User: The target is a nucleotidyltransferase from Eubacteriales, possibly a single domain of it.

Target sequence: MKKFENFCRAAENLEDIYKYKEPYDNVVLTGLVGLYEICFEQSWKAIEEVLYENGIKEAATGSPRSIIKLAYSVALIKDQEVWLEALVSRNNVAHAYNYAIAMDIVKKTKEKHVDMFGELREEMKENWI

Starting binder sequence: SVLKDFLRMLLDKYDLENLTQDEIDAIADMMDEFADENFGQLTEKELEEFIELMDLFVKVDTSDDKEKEGKKFKAKIEEVLS

All structures and binding outcomes here are computed predictions, not laboratory measurements.

The first step is I24D, in the binder's second helix, where I24 only grazes target R65. How does this variant fare compared with the starting design?

Advisor: It is predicted to fare about equally, so the start remains the incumbent, the best design so far. D24 also just grazes R65, while binder D25 gains a salt bridge to target K69. Position 24 seems too peripheral for the new charge to matter.

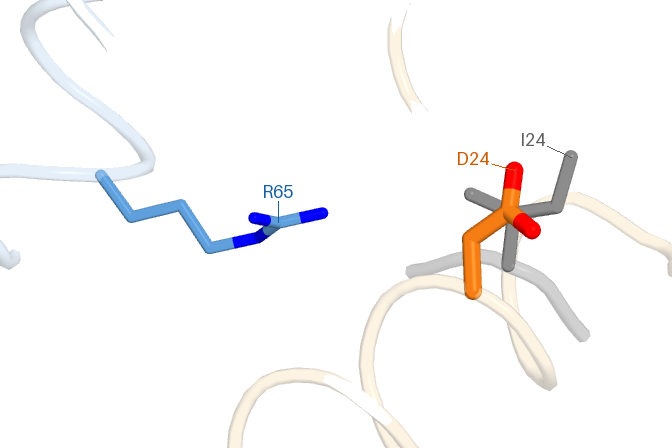
I24D beside target R65, with the old side chain in gray, the new one in orange and target residues in blue. In every panel, a dashed line is a polar contact in that particular model; a bond that most other predictions lack is treated as absent in the text.

User: Binder D29, in the same helix, also brushes target R65. I need a binder at least as good as the incumbent. Does D29G clear that bar?

Advisor: Yes, it is predicted to match it, though a tie leaves the incumbent in place. Glycine makes no steady target contact, which suggests that the aspartate contributes little.

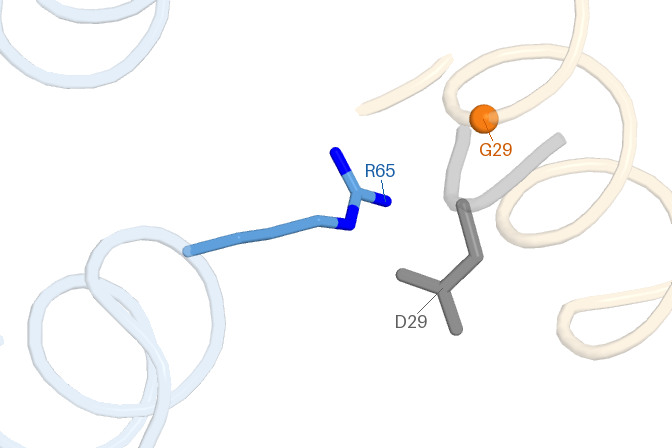
D29G, shown with target R65.

User: T62, in the binder's third helix, rests against target E81. What happens to binding with T62H?

Advisor: Predicted binding deteriorates, and T62 stays. The variant cannot be placed on the target with confidence, so there are no contacts to interpret. The histidine ring may be too bulky here.

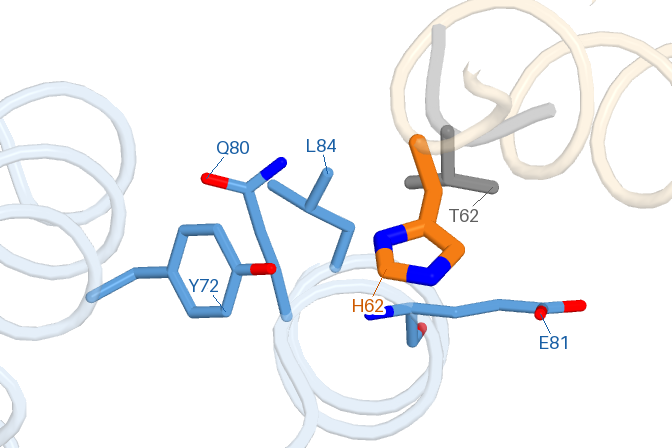
T62H, shown with target Y72, Q80, E81 and L84.

User: A35, in the binder's second helix, hardly reaches target H95. Which direction does binding move with A35F?

Advisor: Upward, in the prediction, and A35F joins the incumbent. The ring lies against target N92, H95 and I101. Binder F39 also gains contact with target Y97 and N98, and binder V58 with target E85. The larger side chain probably covers surface that alanine's methyl group leaves bare.

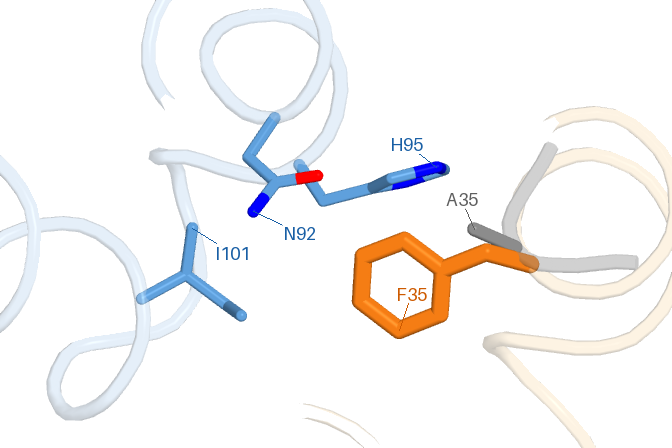
A35F with target N92, H95 and I101, the old binder overlaid on the new pose.

User: L47, in the binder's third helix, sits against target I101. Weaker or stronger: the binder with L47F?

Advisor: Weaker, as modelled, so the mutation is dropped. No reliable bound arrangement emerges, which leaves the cause uncertain. A rigid aromatic ring may fit poorly beside I101, where an aliphatic side chain is accommodated.

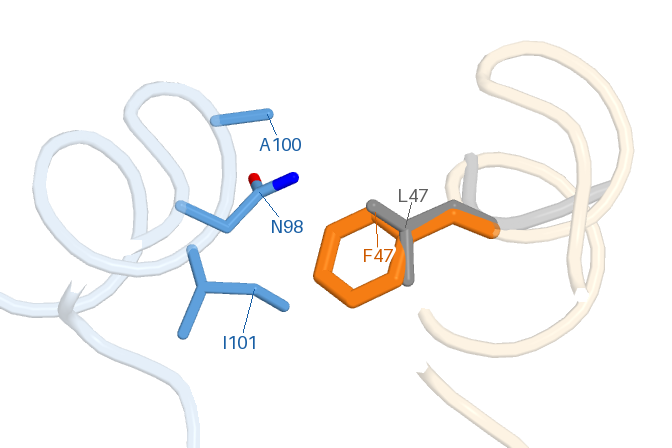
L47F overlaid on the earlier design's pose, with target N98, A100 and I101.

User: Binder K59, also in the third helix, forms a salt bridge with target E81. In which direction does K59Y push binding?

Advisor: Sharply downward, by prediction, and K59 stays. The modelled complex is too uncertain to read contacts from. Tyrosine has no positive charge to pair with E81, so the missing salt bridge is a plausible cause, though the ring's bulk could also matter.

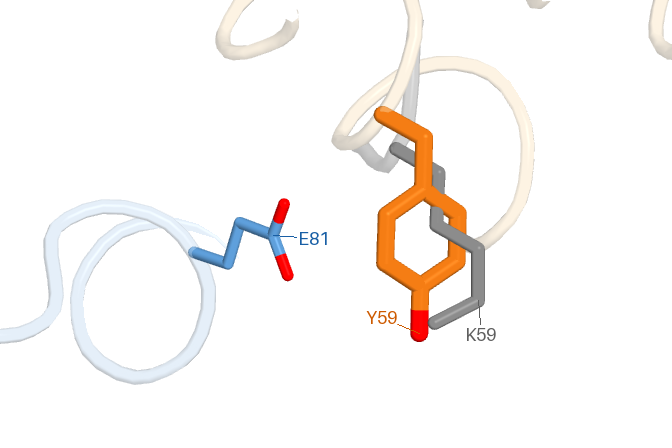
K59Y, shown with target E81.

User: Binder F35 touches target N92, H95 and I101. How does F35H fare against the incumbent?

Advisor: About equally, in the prediction, so F35 is retained. Histidine touches target N91 and H95 and hydrogen-bonds to the latter. Binder F39 loses target Y97, N98 and I101, but binder A28 and L47 gain contact with target R65 and H95 respectively, and binder E44 hydrogen-bonds to target N98. The gains and losses may cancel, letting either ring serve.

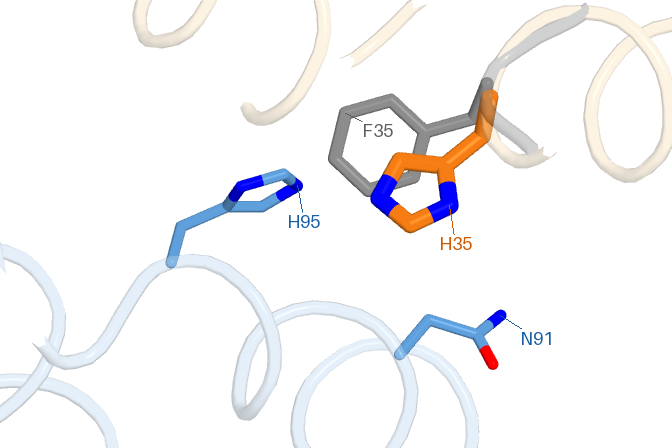
F35H with target N91 and H95, the old binder overlaid on the new pose.

User: Back to binder L47 and its contact with target I101. Is L47I at least as good as the incumbent?

Advisor: Yes, it is predicted to surpass it by a wide margin, and it becomes the incumbent. Isoleucine touches the same I101, so the contacts alone do not explain the gain. Given the result with phenylalanine, side-chain shape may be decisive, with branching nearer the backbone fitting better.

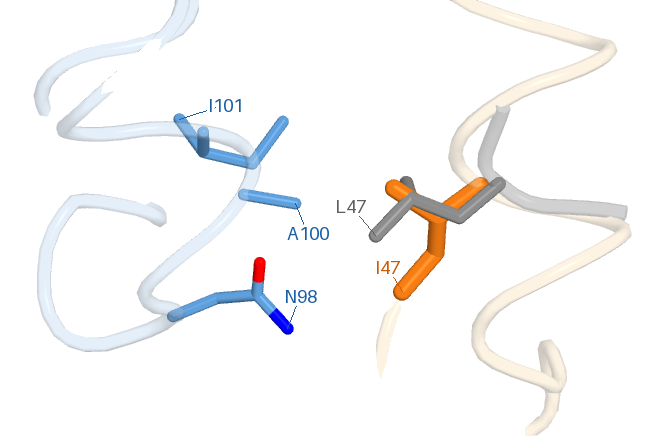
L47I, shown with target N98, A100 and I101.

User: Q21, early in the binder's second helix, lightly touches target R65 and K69. What happens to binding with Q21E?

Advisor: Binding is expected to stay level, and the incumbent stands. E21 only skims K69, and binder D25 gains a salt bridge to that lysine. A negative charge suits this basic patch in principle, but position 21 is probably too distant to benefit.

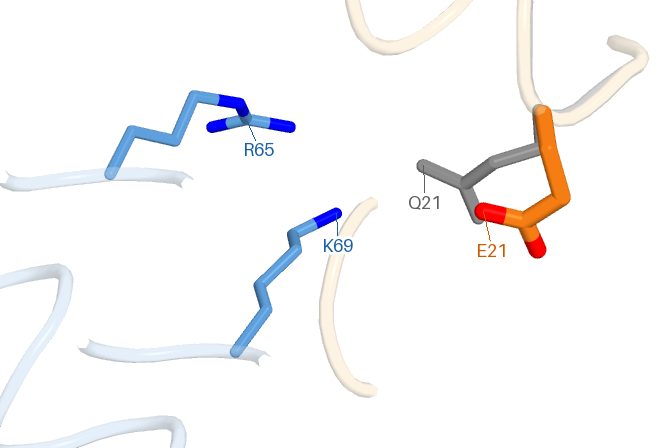
Q21E, shown with target R65 and K69.

User: In the incumbent, binder T62 lies against target Q80, E81 and L84. Which way does binding move with T62A?

Advisor: Upward, as computed, and T62A is carried forward. Alanine keeps the contact with E81, and neighbouring binder D61 now reaches target L84. A smaller side chain may let this part of the helix settle more snugly, which would also fit the poor result with histidine.

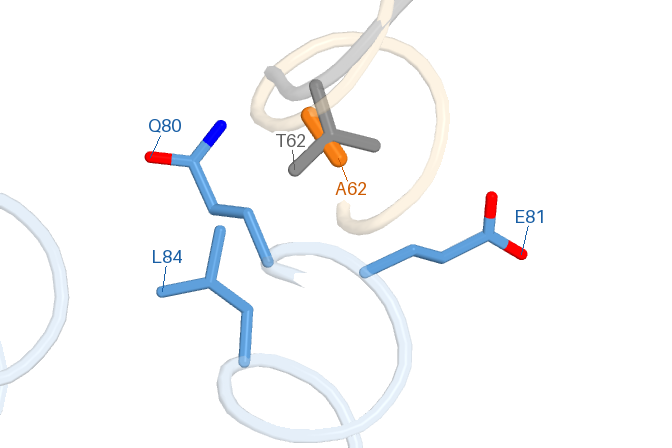
T62A, shown with target Q80, E81 and L84.

User: D32, in the binder's second helix, hydrogen-bonds to target N91. Is the binder weaker or stronger with D32Q?

Advisor: Stronger, by prediction, making this the new incumbent. Glutamine lies along N91 and hydrogen-bonds to target N92, while binder I51 gains contact with target D104. The longer, neutral side chain can both donate and accept hydrogen bonds, which probably suits these asparagines.

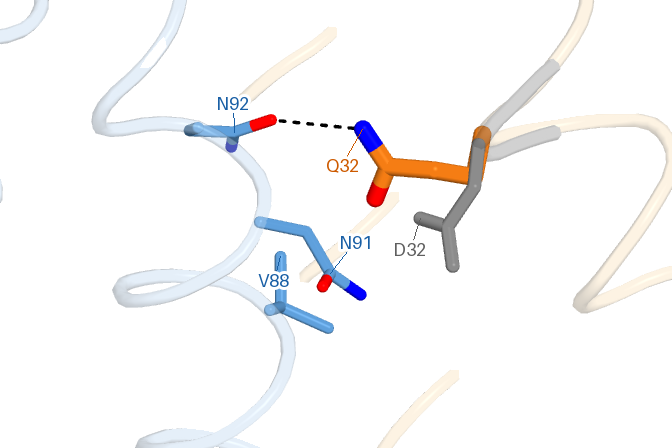
D32Q, shown with target V88, N91 and N92.

User: Binder A26, in the second helix, has no consistent contact with the target. In which direction does A26E push binding?

Advisor: Nowhere; predicted binding stays put, and so does the incumbent. Glutamate finds no steady partner either, so its extra length and charge presumably fall outside the interface.

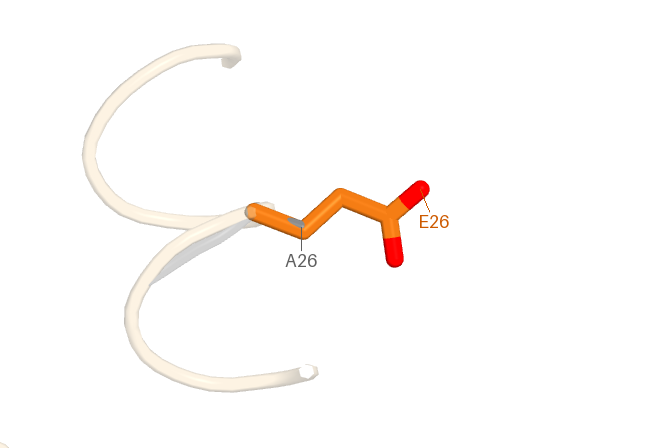
A26E, with no target residue near enough to draw.

User: I51, in the binder's third helix, contacts target I101 and D104. How does I51V compare with the incumbent?

Advisor: It fares about equally in the prediction, and I51 stays. The shorter valine makes only glancing contact with target I101, D104 and K108. Since loosening this packing has no clear cost, it is probably a minor part of the interface.

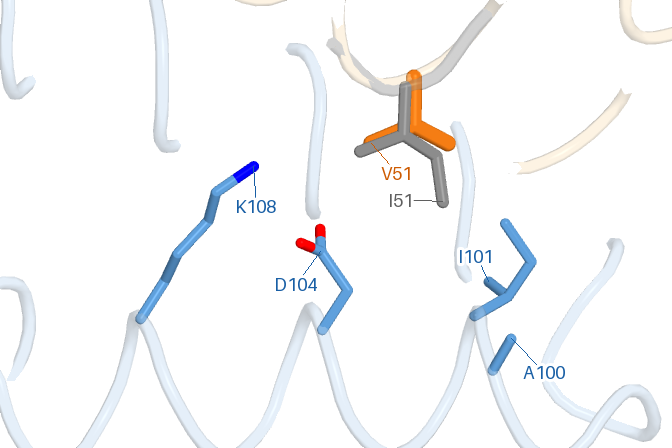
I51V, shown with target A100, I101, D104 and K108.

User: V58, in the binder's third helix, nestles against target E81, L84 and E85. Does V58R at least match the incumbent?

Advisor: No, it is predicted to fall far short and is set aside. Arginine keeps those contacts and adds salt bridges to E81 and E85. However, binder K59 loses its own bridge to E81, and binder I51 loses target D104. The long side chain probably crowds the site and competes with K59, outweighing the new charge pairs.

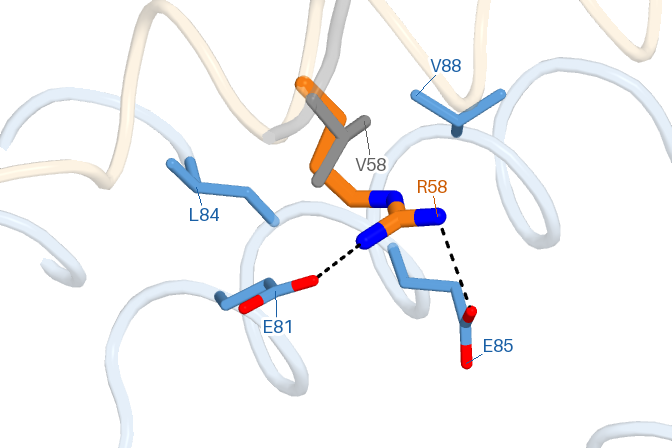
V58R, shown with target E81, L84, E85 and V88.

User: Binder A62 now touches target Q80 and E81. What happens when the binder carries A62V?

Advisor: Modelled binding deteriorates, so alanine remains. Valine touches the same residues, but binder V58 loses target E85 and binder D61 loses target L84. Valine is branched much like threonine, and may prop the helix away from the target.

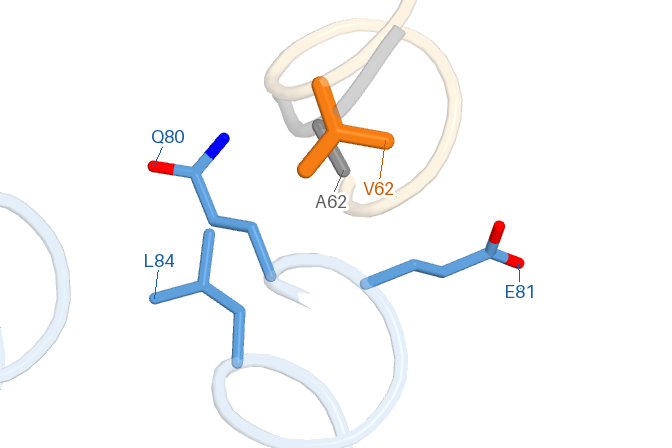
A62V, shown with target Q80, E81 and L84.

User: D25, in the binder's second helix, makes a salt bridge with target R65. Which direction does binding move with D25P?

Advisor: Nowhere; the prediction stays flat, and D25 is kept. Proline rests against R65 without the charge pairing, and binder D61 gains a backbone hydrogen bond with target K69. The D25 bridge therefore looks dispensable, although proline generally strains a helix and deserves caution.

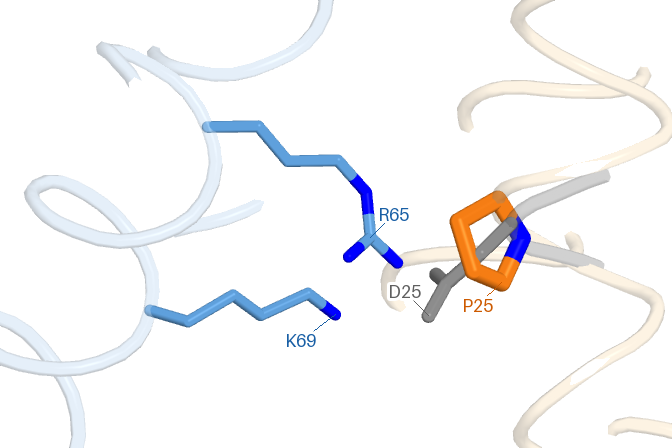
D25P, shown with target R65 and K69.

User: E44, near the start of the binder's third helix, has no lasting target contact in the incumbent. Weaker or stronger with E44Y?

Advisor: Weaker, as predicted, so E44 stays. Tyrosine gains a contact with target A100, which does not account for the decline. One possibility is that glutamate simply suits the start of a helix better than a large aromatic group does.

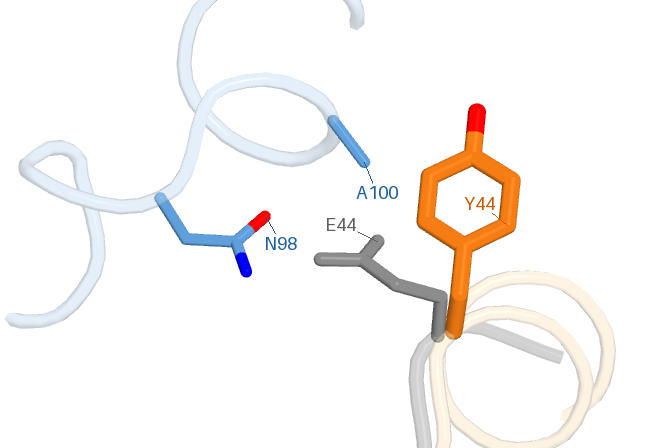
E44Y, shown with target N98 and A100.

User: Consider binder A62 again, against target Q80 and E81. In which direction does A62N push binding?

Advisor: Steeply downward, in the prediction, and the incumbent holds. Asparagine still touches E81 and hydrogen-bonds both to its backbone and to Q80. Those bonds apparently fail to repay the cost of stripping water from a larger polar group and fitting it into a tight space.

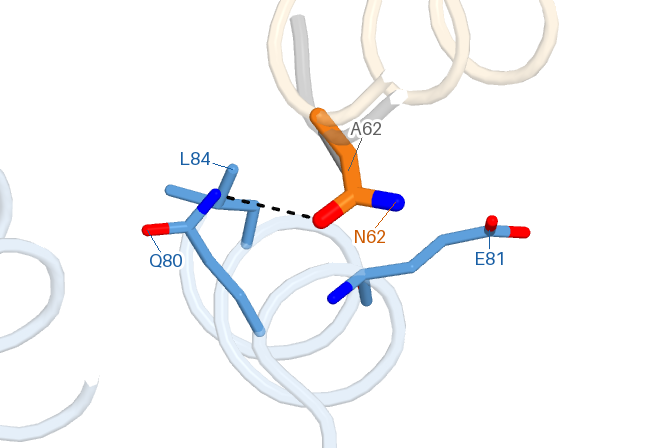
A62N, shown with target Q80, E81 and L84.

User: The next step is V58Y, replacing the binder valine that meets target E81, L84 and E85. How does it fare against the incumbent?

Advisor: It is predicted to fare far worse, and V58 stays. Tyrosine keeps those neighbours, reaches target V88 and hydrogen-bonds to E85. Binder K59 still touches target E81 but loses the salt bridge. As with arginine, a large residue here seems to disrupt that pairing, despite making more contacts of its own.

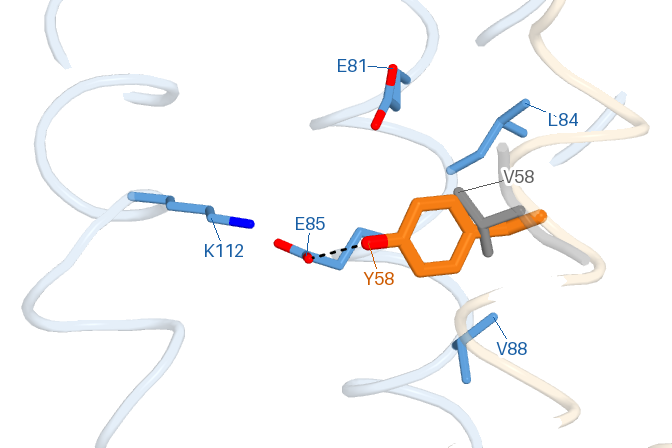
V58Y, shown with target E81, L84, E85, V88 and K112.

User: Which design is best overall?

Advisor: The incumbent carrying D32Q, A35F, L47I and T62A. It is predicted to bind far better than the start, and its interface is modelled with confidence.

Final sequence: SVLKDFLRMLLDKYDLENLTQDEIDAIADMMQEFFDENFGQLTEKEIEEFIELMDLFVKVDASDDKEKEGKKFKAKIEEVLS

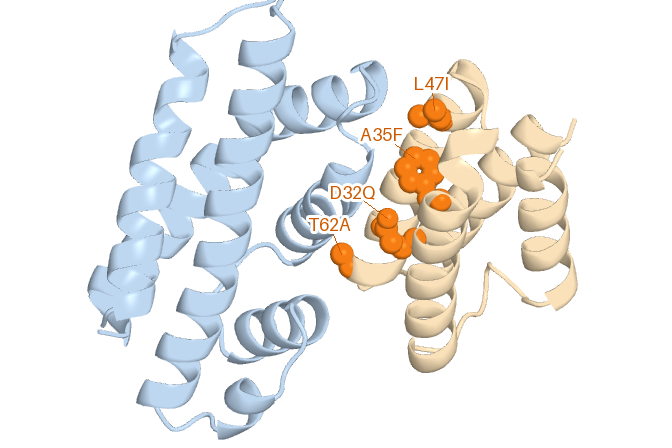
The whole final complex, with the target in pale blue, the binder in pale orange and the side chains that differ from the start as orange spheres.

User: What does this target want from a binder?

Advisor: The predictions favor closely fitted side chains along the binder's second and third helices. On the second, they favor glutamine at 32 against target N91 and N92, and a ring at 35 beside target H95, with phenylalanine and histidine doing about equally well. On the third, they favor isoleucine at 47 against target I101, compact valine at 58 against target E81, L84 and E85, lysine at 59 to pair with E81, and small alanine at 62 beside target Q80 and E81.

Other modelled contacts are not tested by mutation. Binder D36 hydrogen-bonds to target H95, binder F39 covers target H95, Y97, N98 and I101, and binder M54 meets target V88. Salt bridges join binder D55 to target K108, and binder D61 to target R65 and K69.

The predictions are largely indifferent to the mutations tried at binder positions 21, 24, 25, 26, 29 and 51. They disfavor phenylalanine at 47, tyrosine at 44 or 59, bulky residues at 58, and every larger alternative to alanine tried at 62. At 58 and 62, they favor a compact side chain even over one that adds salt bridges or hydrogen bonds.